Researcher: The target is a cyclin-dependent kinases regulatory subunit from Panagrolaimus: MKAPPSNTSSHHQKLPFYLRKPEVFPIDAYEFCYSDVYSDDDFDYRHVTIKEQYRKYVPQNCLFSEDEWRGIGVQMSPGWIHFMIHNPEPHILIFRRPKKN

The starting binder is a nanobody, numbered sequentially along its chain: EVQLVESGGGLVQAGGSLRLSCAASGSVSNIFSEGWYRQAPGKQRVVVASIMRSGNIHYSNSVKGRFTISRDNAKNTVYLQMNSLKPEDTAVYYCWLFKIKSPSYWGQGTQVTVSS

The two are predicted to dock like this:
């Protein structure tokens, strides 16, 4: 797996630790497992599982912005927020969105 | 708050089986995930199995095909069936319970020793 195409080491420090270039990953890195949606009174929830062998490319203790999780290849409708770190297994991304009435 | 109690550990010969239990009591609503990790002496804790609120199950590669995690919702209990045990499975096994917007909870641990 290649690092992002940065041509200078000084500019590399400004990039997040997460993967930004899905076009350079092995094809099976995009075989995410998408859960069904589940809910409480206020929110819908879903989780997306990255294969454990690619866990080392998932930044720890870091919530992804929409651009970031789309940049690693996760595909979901707008409105999903990566809102919580799953500390036991950080390669499982936990998302929520407000419920529709 | 949640209290977790593990049981079912012990000494077993290689090739044998054990079933661990993790009973949860207290405020057991809004669970997102539950699971087991293990810690061998002088080693870091590693996750061996987990089950998500959705029912999705994950195993580490070292136990896949040998261990089975399951949950009894009526008893608020999570099980780890461990078959074809190997000496490298020797560790203290801890269950965890992860709640949305709450601290994670861990049990006290149960020793599993697999003799060759």
């Amino acid at each position: 797996m290649k690092a992002p195409p940065s041509n200078t080491s000084s500019h590399h420090q400004k990039l997040p630790f997460y993967l930004r270039k899905p076009e350079v990953f092995p094809i099976d890195a995009y075989e995410f497992c998408y859960s069904d949606v589940y809910s409480d009174d206020d929110f819908d929830y879903r989780h997306v599982t990255i294969k454990e062998q690619y866990r080392k490319y998932v930044p720890q203790n870091c919530l992804f912005s929409e651009d970031e999780w789309r940049g690693i290849g996760v595909q979901m409708s707008p409105g999903w927020i990566h809102f919580m770190i799953h500390n036991p297994e950080p390669h499982i991304l936990i998302f929520r969105r407000p419920k529709k009435n | 708050e949640v209290q977790l109690v593990e049981s079912g550990g012990g000494l077993v010969q290689a090739g044998g089986s054990l079933r661990l239990s993790c009973a949860a009591s207290g405020s057991v609503s809004n669970i997102f995930s539950e699971g087991w990790y293990r810690q061998a002496p002088g080693k870091q804790r590693v996750v061996v199995a987990s089950i998500m609120r959705s029912g999705n199950i994950h195993y580490s590669n070292s136990v896949k095909g040998r261990f089975t995690i399951s949950r009894d919702n009526a008893k608020n209990t999570v099980y780890l069936q461990m078959n074809s045990l190997k000496p490298e499975d020797t560790a203290v096994y801890y269950c965890w319970l992860f709640k949305i917007k709450s601290p994670s909870y861990w049990g006290q641990g149960t020793q599993v020793t697999v003799s060759s």

Where do they meet?

Modeller: The site spans target strands carrying Y45, H47, I92 and I94, and loops carrying Y38 and the stretch from F83 to E89. In the binder, F32 and S33 of CDR1 meet target H86, CDR2 reaches target Y38, H47, E89 and I92, and CDR3 lies against target Y45, F83, M84, H86 and P88. These structures, and whether each change helps or hurts binding, are computed predictions that no measurement has confirmed. Each mutant is compared with the best design so far, the reference.

Researcher: What does S33G with H58P do?

Modeller: The pair is expected to hurt. Binder S33 hydrogen-bonds to target H86, and H58 in CDR2 rests on target I92. Glycine removes the hydroxyl and proline constrains the backbone, but the mutant has no reliable modelled position, and neither replacement can be singled out.

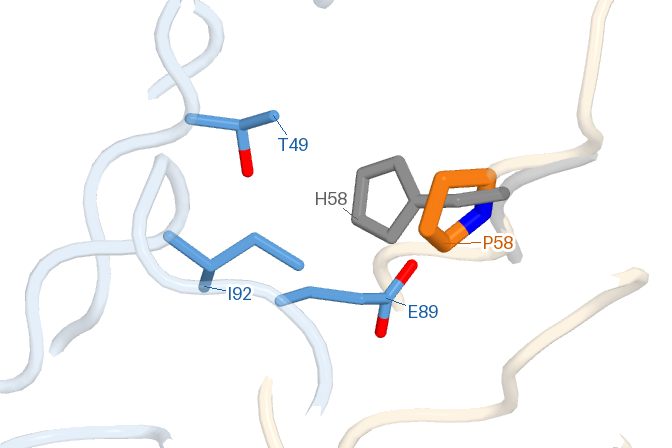
H58P overlaid on the earlier pose near target E89 and I92, with the old side chain gray, the new one orange and target residues blue. The close-ups each come from a single predicted structure, whose polar contacts are dashed; the discussion ignores those that don't recur across predictions.

Researcher: And M52I with R53I, in CDR2?

Modeller: They are expected to help, and this mutant becomes the reference. Binder I52 keeps methionine's contacts with target H47 and I92. Binder I53 stays on target Y38 but gives up arginine's hydrogen bond to the target S39 backbone. Less flexible hydrophobic side chains may suit this patch, though either replacement could be responsible.

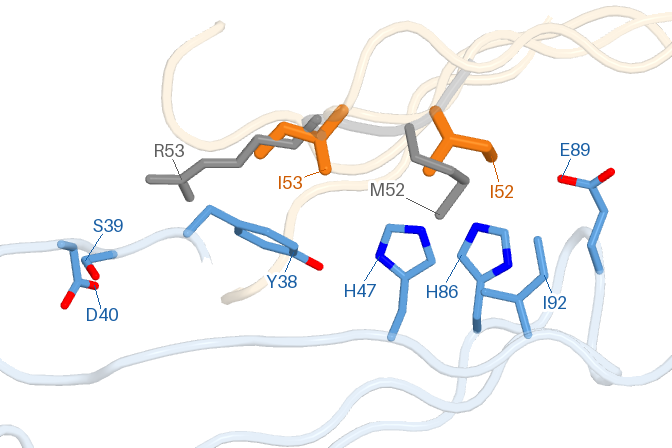
M52I and R53I with target Y38, S39, H47 and I92.

Researcher: What about S50T with S104D?

Modeller: This mutant is expected to hurt. Threonine preserves the hydrogen bond from CDR2 to target E89, while aspartate in CDR3 loses serine's faint contact with target N87 and P88. Binder F98 also slips off target P88 and I94, which may outweigh contacts gained elsewhere.

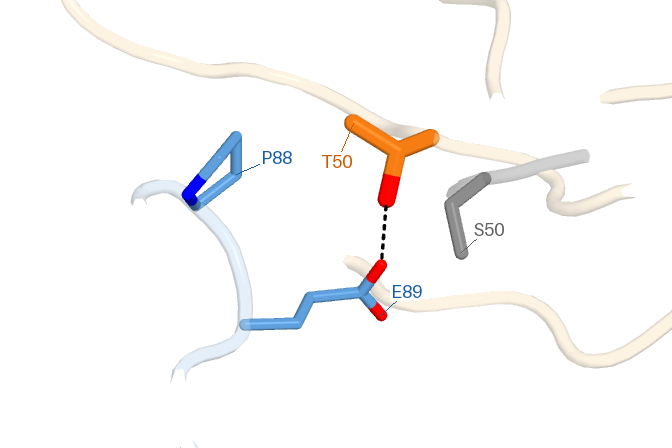
S50T beside target P88 and E89.

Researcher: S33A alone?

Modeller: It is expected to hurt badly, and no dependable complex emerges. Alanine lacks only serine's hydroxyl, which suggests that the hydrogen bond to target H86 matters a great deal.

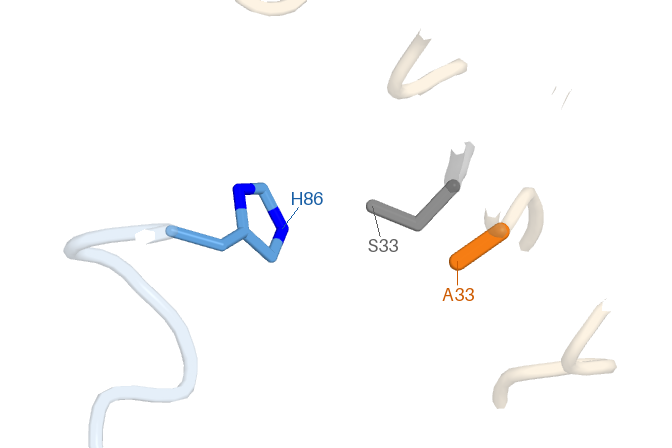
S33A beside target H86.

Researcher: How does F98L fare, in CDR3?

Modeller: Leucine is expected to hurt. The phenylalanine spans target M84, H86, P88 and I94, whereas leucine reaches only M84 and H86. The broad ring probably bridges loop and strand in a way the smaller side chain cannot.

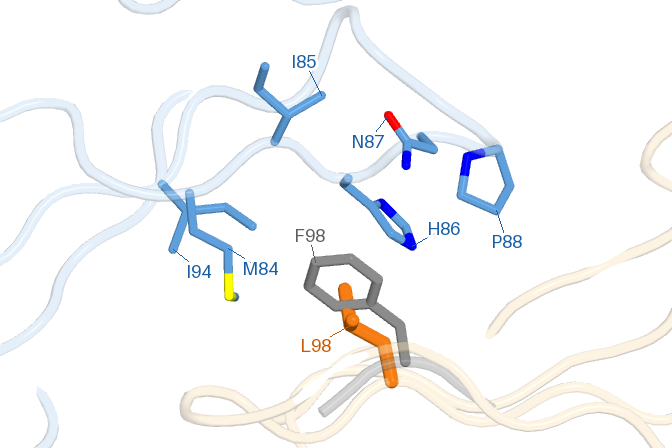
F98L with target M84, H86, P88 and I94.

Researcher: And F98L together with K101R?

Modeller: That too is expected to hurt. In CDR3, K101 forms a salt bridge with target D40, and arginine adds one with D42, packing against F43 and a hydrogen bond to Y45. Those gains apparently do not make up for the reduced reach of binder L98.

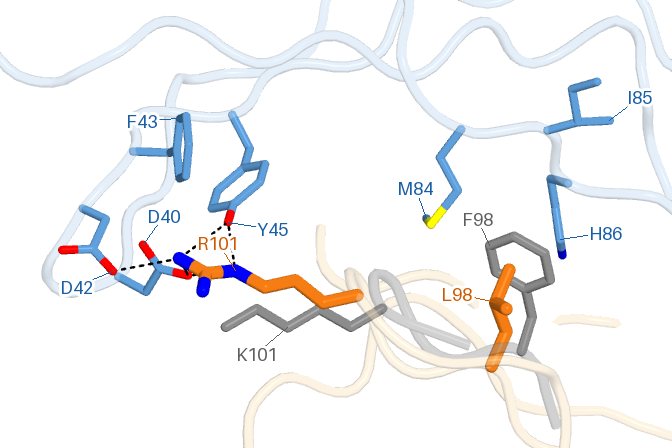
F98L and K101R with target D40, D42, F43, Y45, M84 and H86.

Researcher: What happens with F32L in CDR1?

Modeller: The replacement is expected to hurt. Binder F32 sits among target H47, H86, I92 and I94. Leucine picks up target Y38 but loses H47 and I92, so it seems to cover the strands less fully.

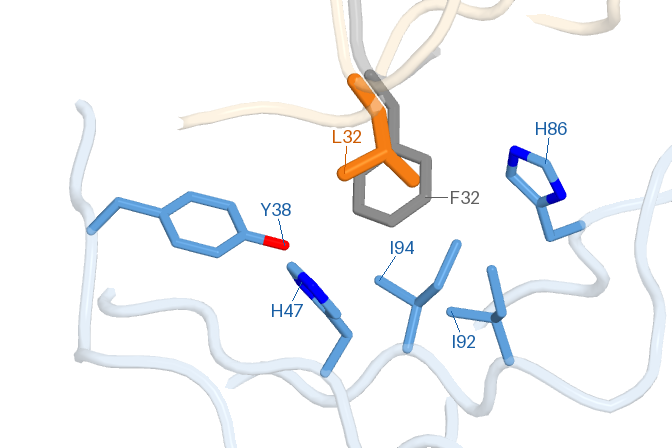
F32L among target Y38, H47, H86, I92 and I94.

Researcher: And S54D in CDR2?

Modeller: Aspartate is expected to help, and it joins the reference. Serine only grazes target H47, while aspartate lies against it and forms a hydrogen bond. The longer side chain plausibly brings a good acceptor within reach of the histidine ring.

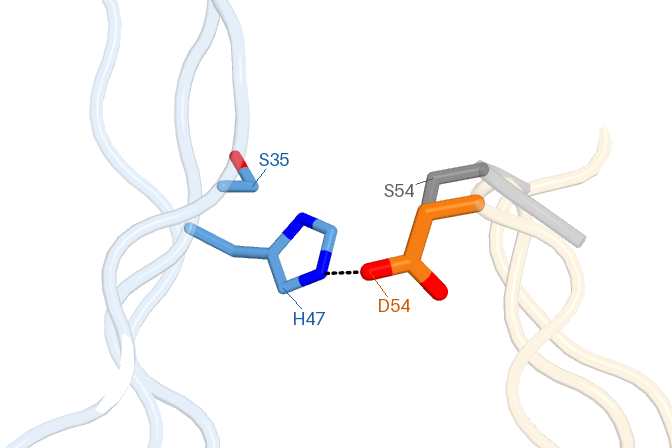
S54D with target S35 and H47.

Researcher: F32P combined with I100F?

Modeller: Together they are expected to hurt greatly. Proline removes the binder ring lying on the target strands, and phenylalanine adds bulk where I100 in CDR3 meets target Y45 and F83. Without a trustworthy structure for the mutant, the cause stays open.

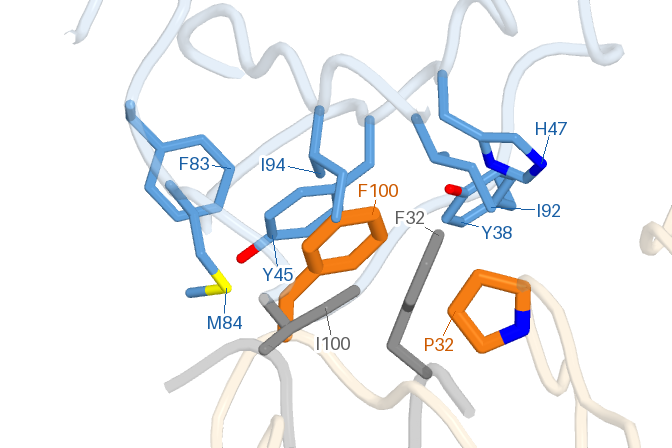
F32P and I100F with target Y45, H47, F83, I92 and I94.

Researcher: What does S33R do?

Modeller: It is expected to hurt severely, and the binder cannot be placed with confidence. Arginine can donate hydrogen bonds, but is probably too long to reproduce serine's bond to target H86.

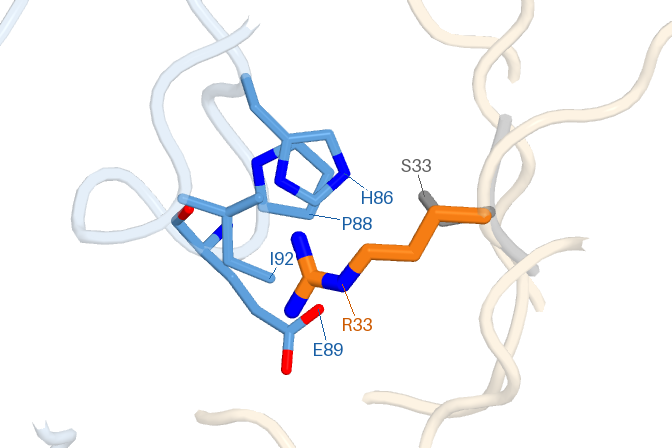
S33R overlaid on the earlier pose near target H86, P88 and E89.

Researcher: And I100L?

Modeller: This replacement is expected to help and is carried forward. Isoleucine touches target Y45 and F83, while leucine keeps only Y45. The branch point of the side chain moves, but the contacts do not explain the gain.

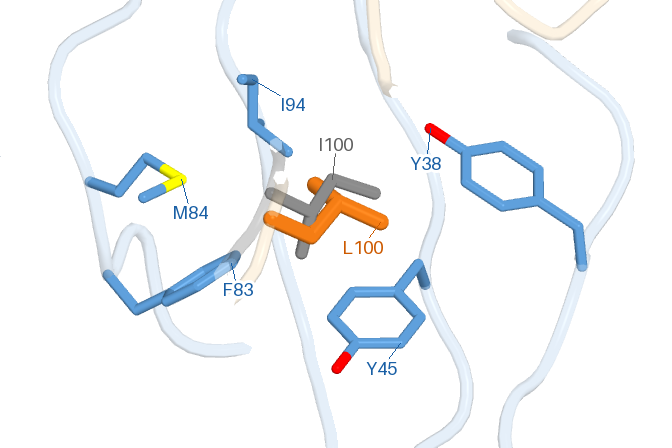
I100L with target Y38, Y45 and F83.

Researcher: How about H58Y?

Modeller: It is expected to make little difference, so the reference stands. Histidine merely brushes target E89 and I92, and tyrosine settles against both, plus H91. However, binder I52 leaves target H47 and binder F98 leaves target P88, so gains and losses may cancel.

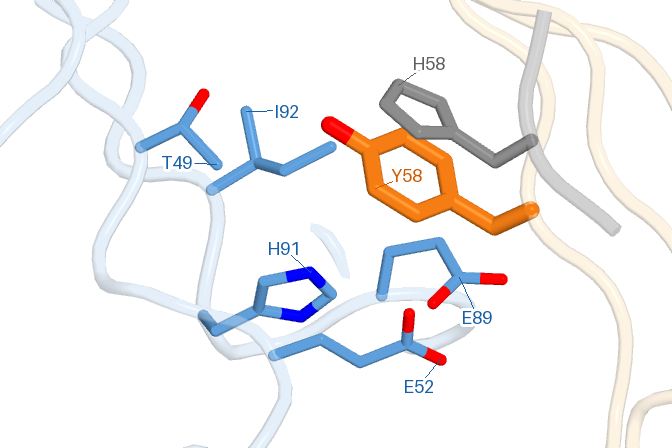
H58Y with target E89, H91 and I92.

Researcher: What does F32L do in the present reference?

Modeller: Here it is expected to hurt a great deal. Leucine retains target Y38, H86 and I94 but again loses H47 and I92. The phenylalanine now reaches Y38 as well, so that contact may no longer offer any compensation.

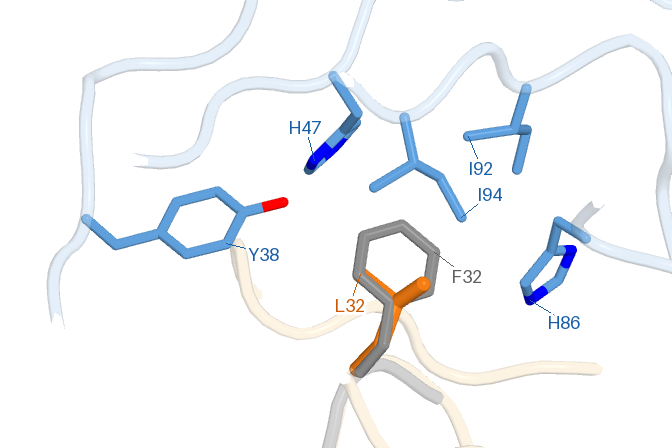
F32L with target Y38, H47, H86, I92 and I94.

Researcher: And F32I?

Modeller: Isoleucine is also expected to hurt greatly. Of the ring's partners, only target Y38 remains, and binder K101 loses a salt bridge to target D42. Hydrophobicity alone seems insufficient at binder position 32 without the ring's size and shape.

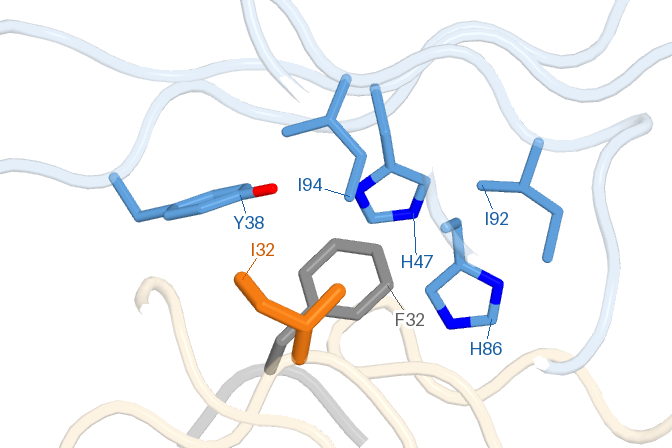
F32I with target Y38, H47, H86, I92 and I94.

Researcher: What about S50G, I52G and S104R together?

Modeller: The combination is expected to hurt badly and yields no credible pose. The glycines remove the side chains that bond to target E89 and cover target H47 and I92, and may loosen CDR2. Binder S104 has no stable contact to lose, though arginine there could still contribute.

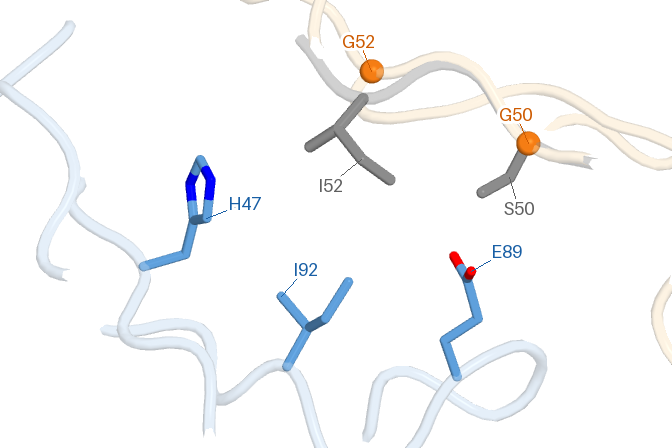
S50G and I52G overlaid on the earlier pose near target H47, E89 and I92.

Researcher: And I52M, F98G and L100G?

Modeller: They are expected to hurt severely, leaving the binder's placement uncertain. Methionine restores the starting residue, while the glycines strip CDR3 of side chains that meet target Y45, M84, H86, P88 and I94. That loss is a likely cause, but it is not isolated.

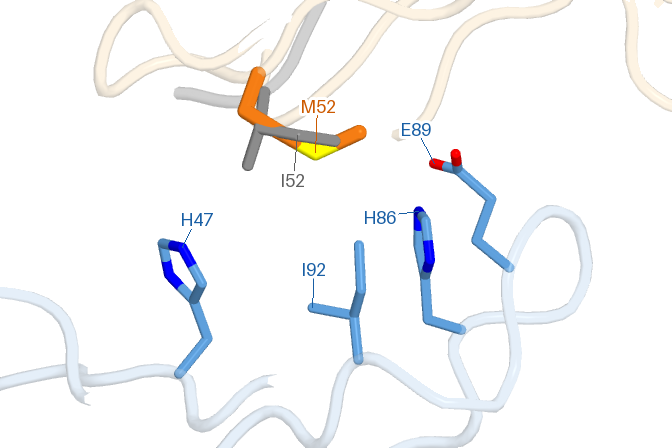
I52M overlaid on the earlier pose near target H47 and I92.

Researcher: F32W with F98R and S104R?

Modeller: This mutant is expected to hurt greatly. Tryptophan may crowd the space by target H47 and H86, and arginine at binder position 98 brings charge to a largely nonpolar patch. With no reliable complex, both explanations are tentative.

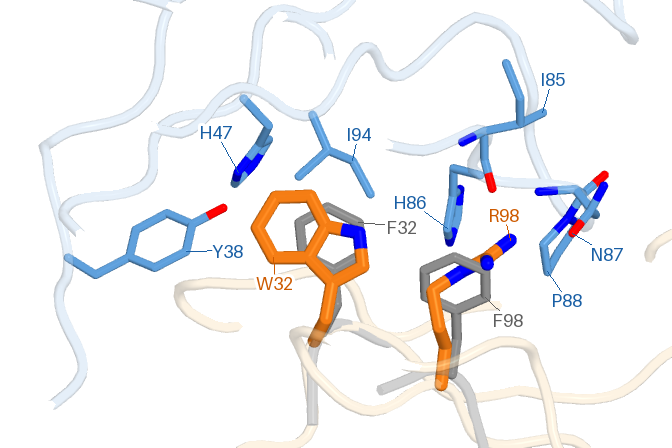
F32W and F98R overlaid on the earlier pose near target H47, H86, P88 and I94.

Researcher: What about H58Y, W96Y and S104Q?

Modeller: These are expected to help, and all three enter the reference. Binder Y58 lies against target E52, E89, H91 and I92. In CDR3, Y96 keeps tryptophan's contact with target P88, and Q104 skims target M84. Since H58Y alone changes little, the gain presumably needs at least one of the other replacements.

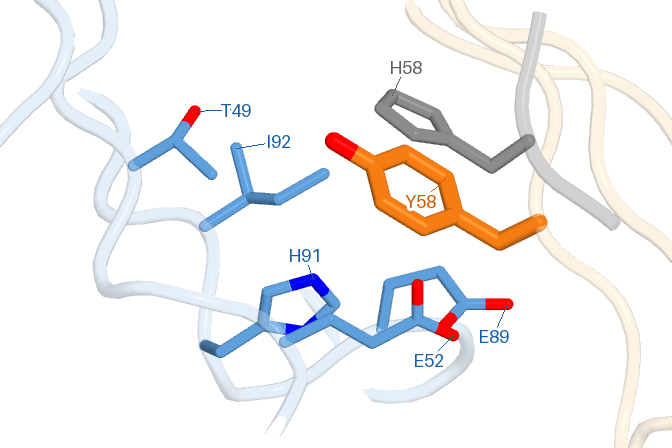
H58Y with target E52, E89, H91 and I92.

Researcher: And S50W with Y58N?

Modeller: The pair is expected to hurt badly. Tryptophan still hydrogen-bonds to target E89, but asparagine trades tyrosine's broad contact for a glancing one with E89. Binder I52 also leaves target I92, and binder F98 leaves target P88. Added bulk, the missing ring or both could be responsible.

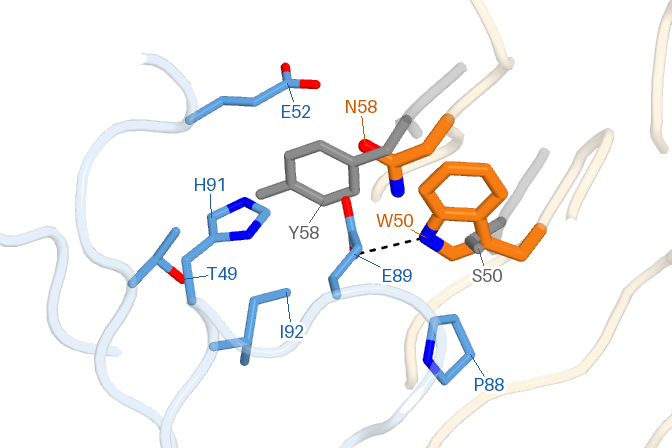
S50W and Y58N with target E52, P88, E89, H91 and I92.

Researcher: Which design comes out best overall?

Modeller: The one carrying M52I, R53I, S54D, H58Y, W96Y, I100L and S104Q. Together these are expected to help greatly relative to the start, and the interface is predicted with confidence. Its sequence is: EVQLVESGGGLVQAGGSLRLSCAASGSVSNIFSEGWYRQAPGKQRVVVASIIIDGNIYYSNSVKGRFTISRDNAKNTVYLQMNSLKPEDTAVYYCYLFKLKSPQYWGQGTQVTVSS

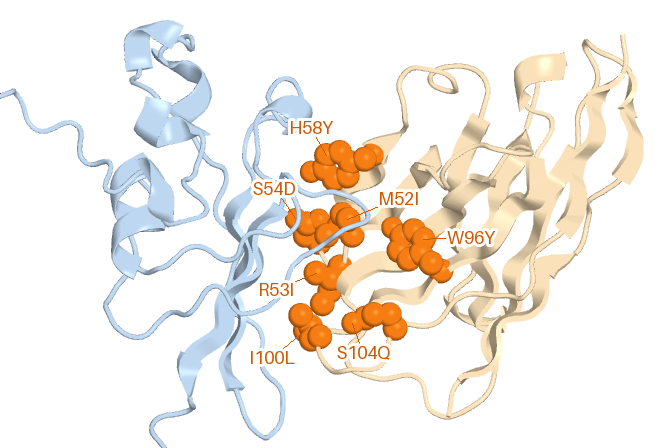
The final complex, with the target pale blue, the binder pale orange and side chains that differ from the start as orange spheres.

Researcher: So what does this target want from a binder?

Modeller: The predictions favor phenylalanine at binder positions 32 and 98, covering target H86 and the surface around it, with a small serine at 33 to hydrogen-bond to that histidine. Around this core, they favor aspartate at 54 for target H47 and leucine at 100 against target Y45. The best design also keeps binder S50 bonded to target E89 and binder K101 paired with target D40 and D42. Isoleucines at 52 and 53 and tyrosines at 58 and 96 supply further packing, though they are favored only as parts of combinations.

The predictions argue against swapping either phenylalanine for an aliphatic side chain, or S33 for alanine or arginine. Combinations that put glycine or proline at contact positions also fare poorly, and extra contacts at the rim do not appear to repay a loss in the core.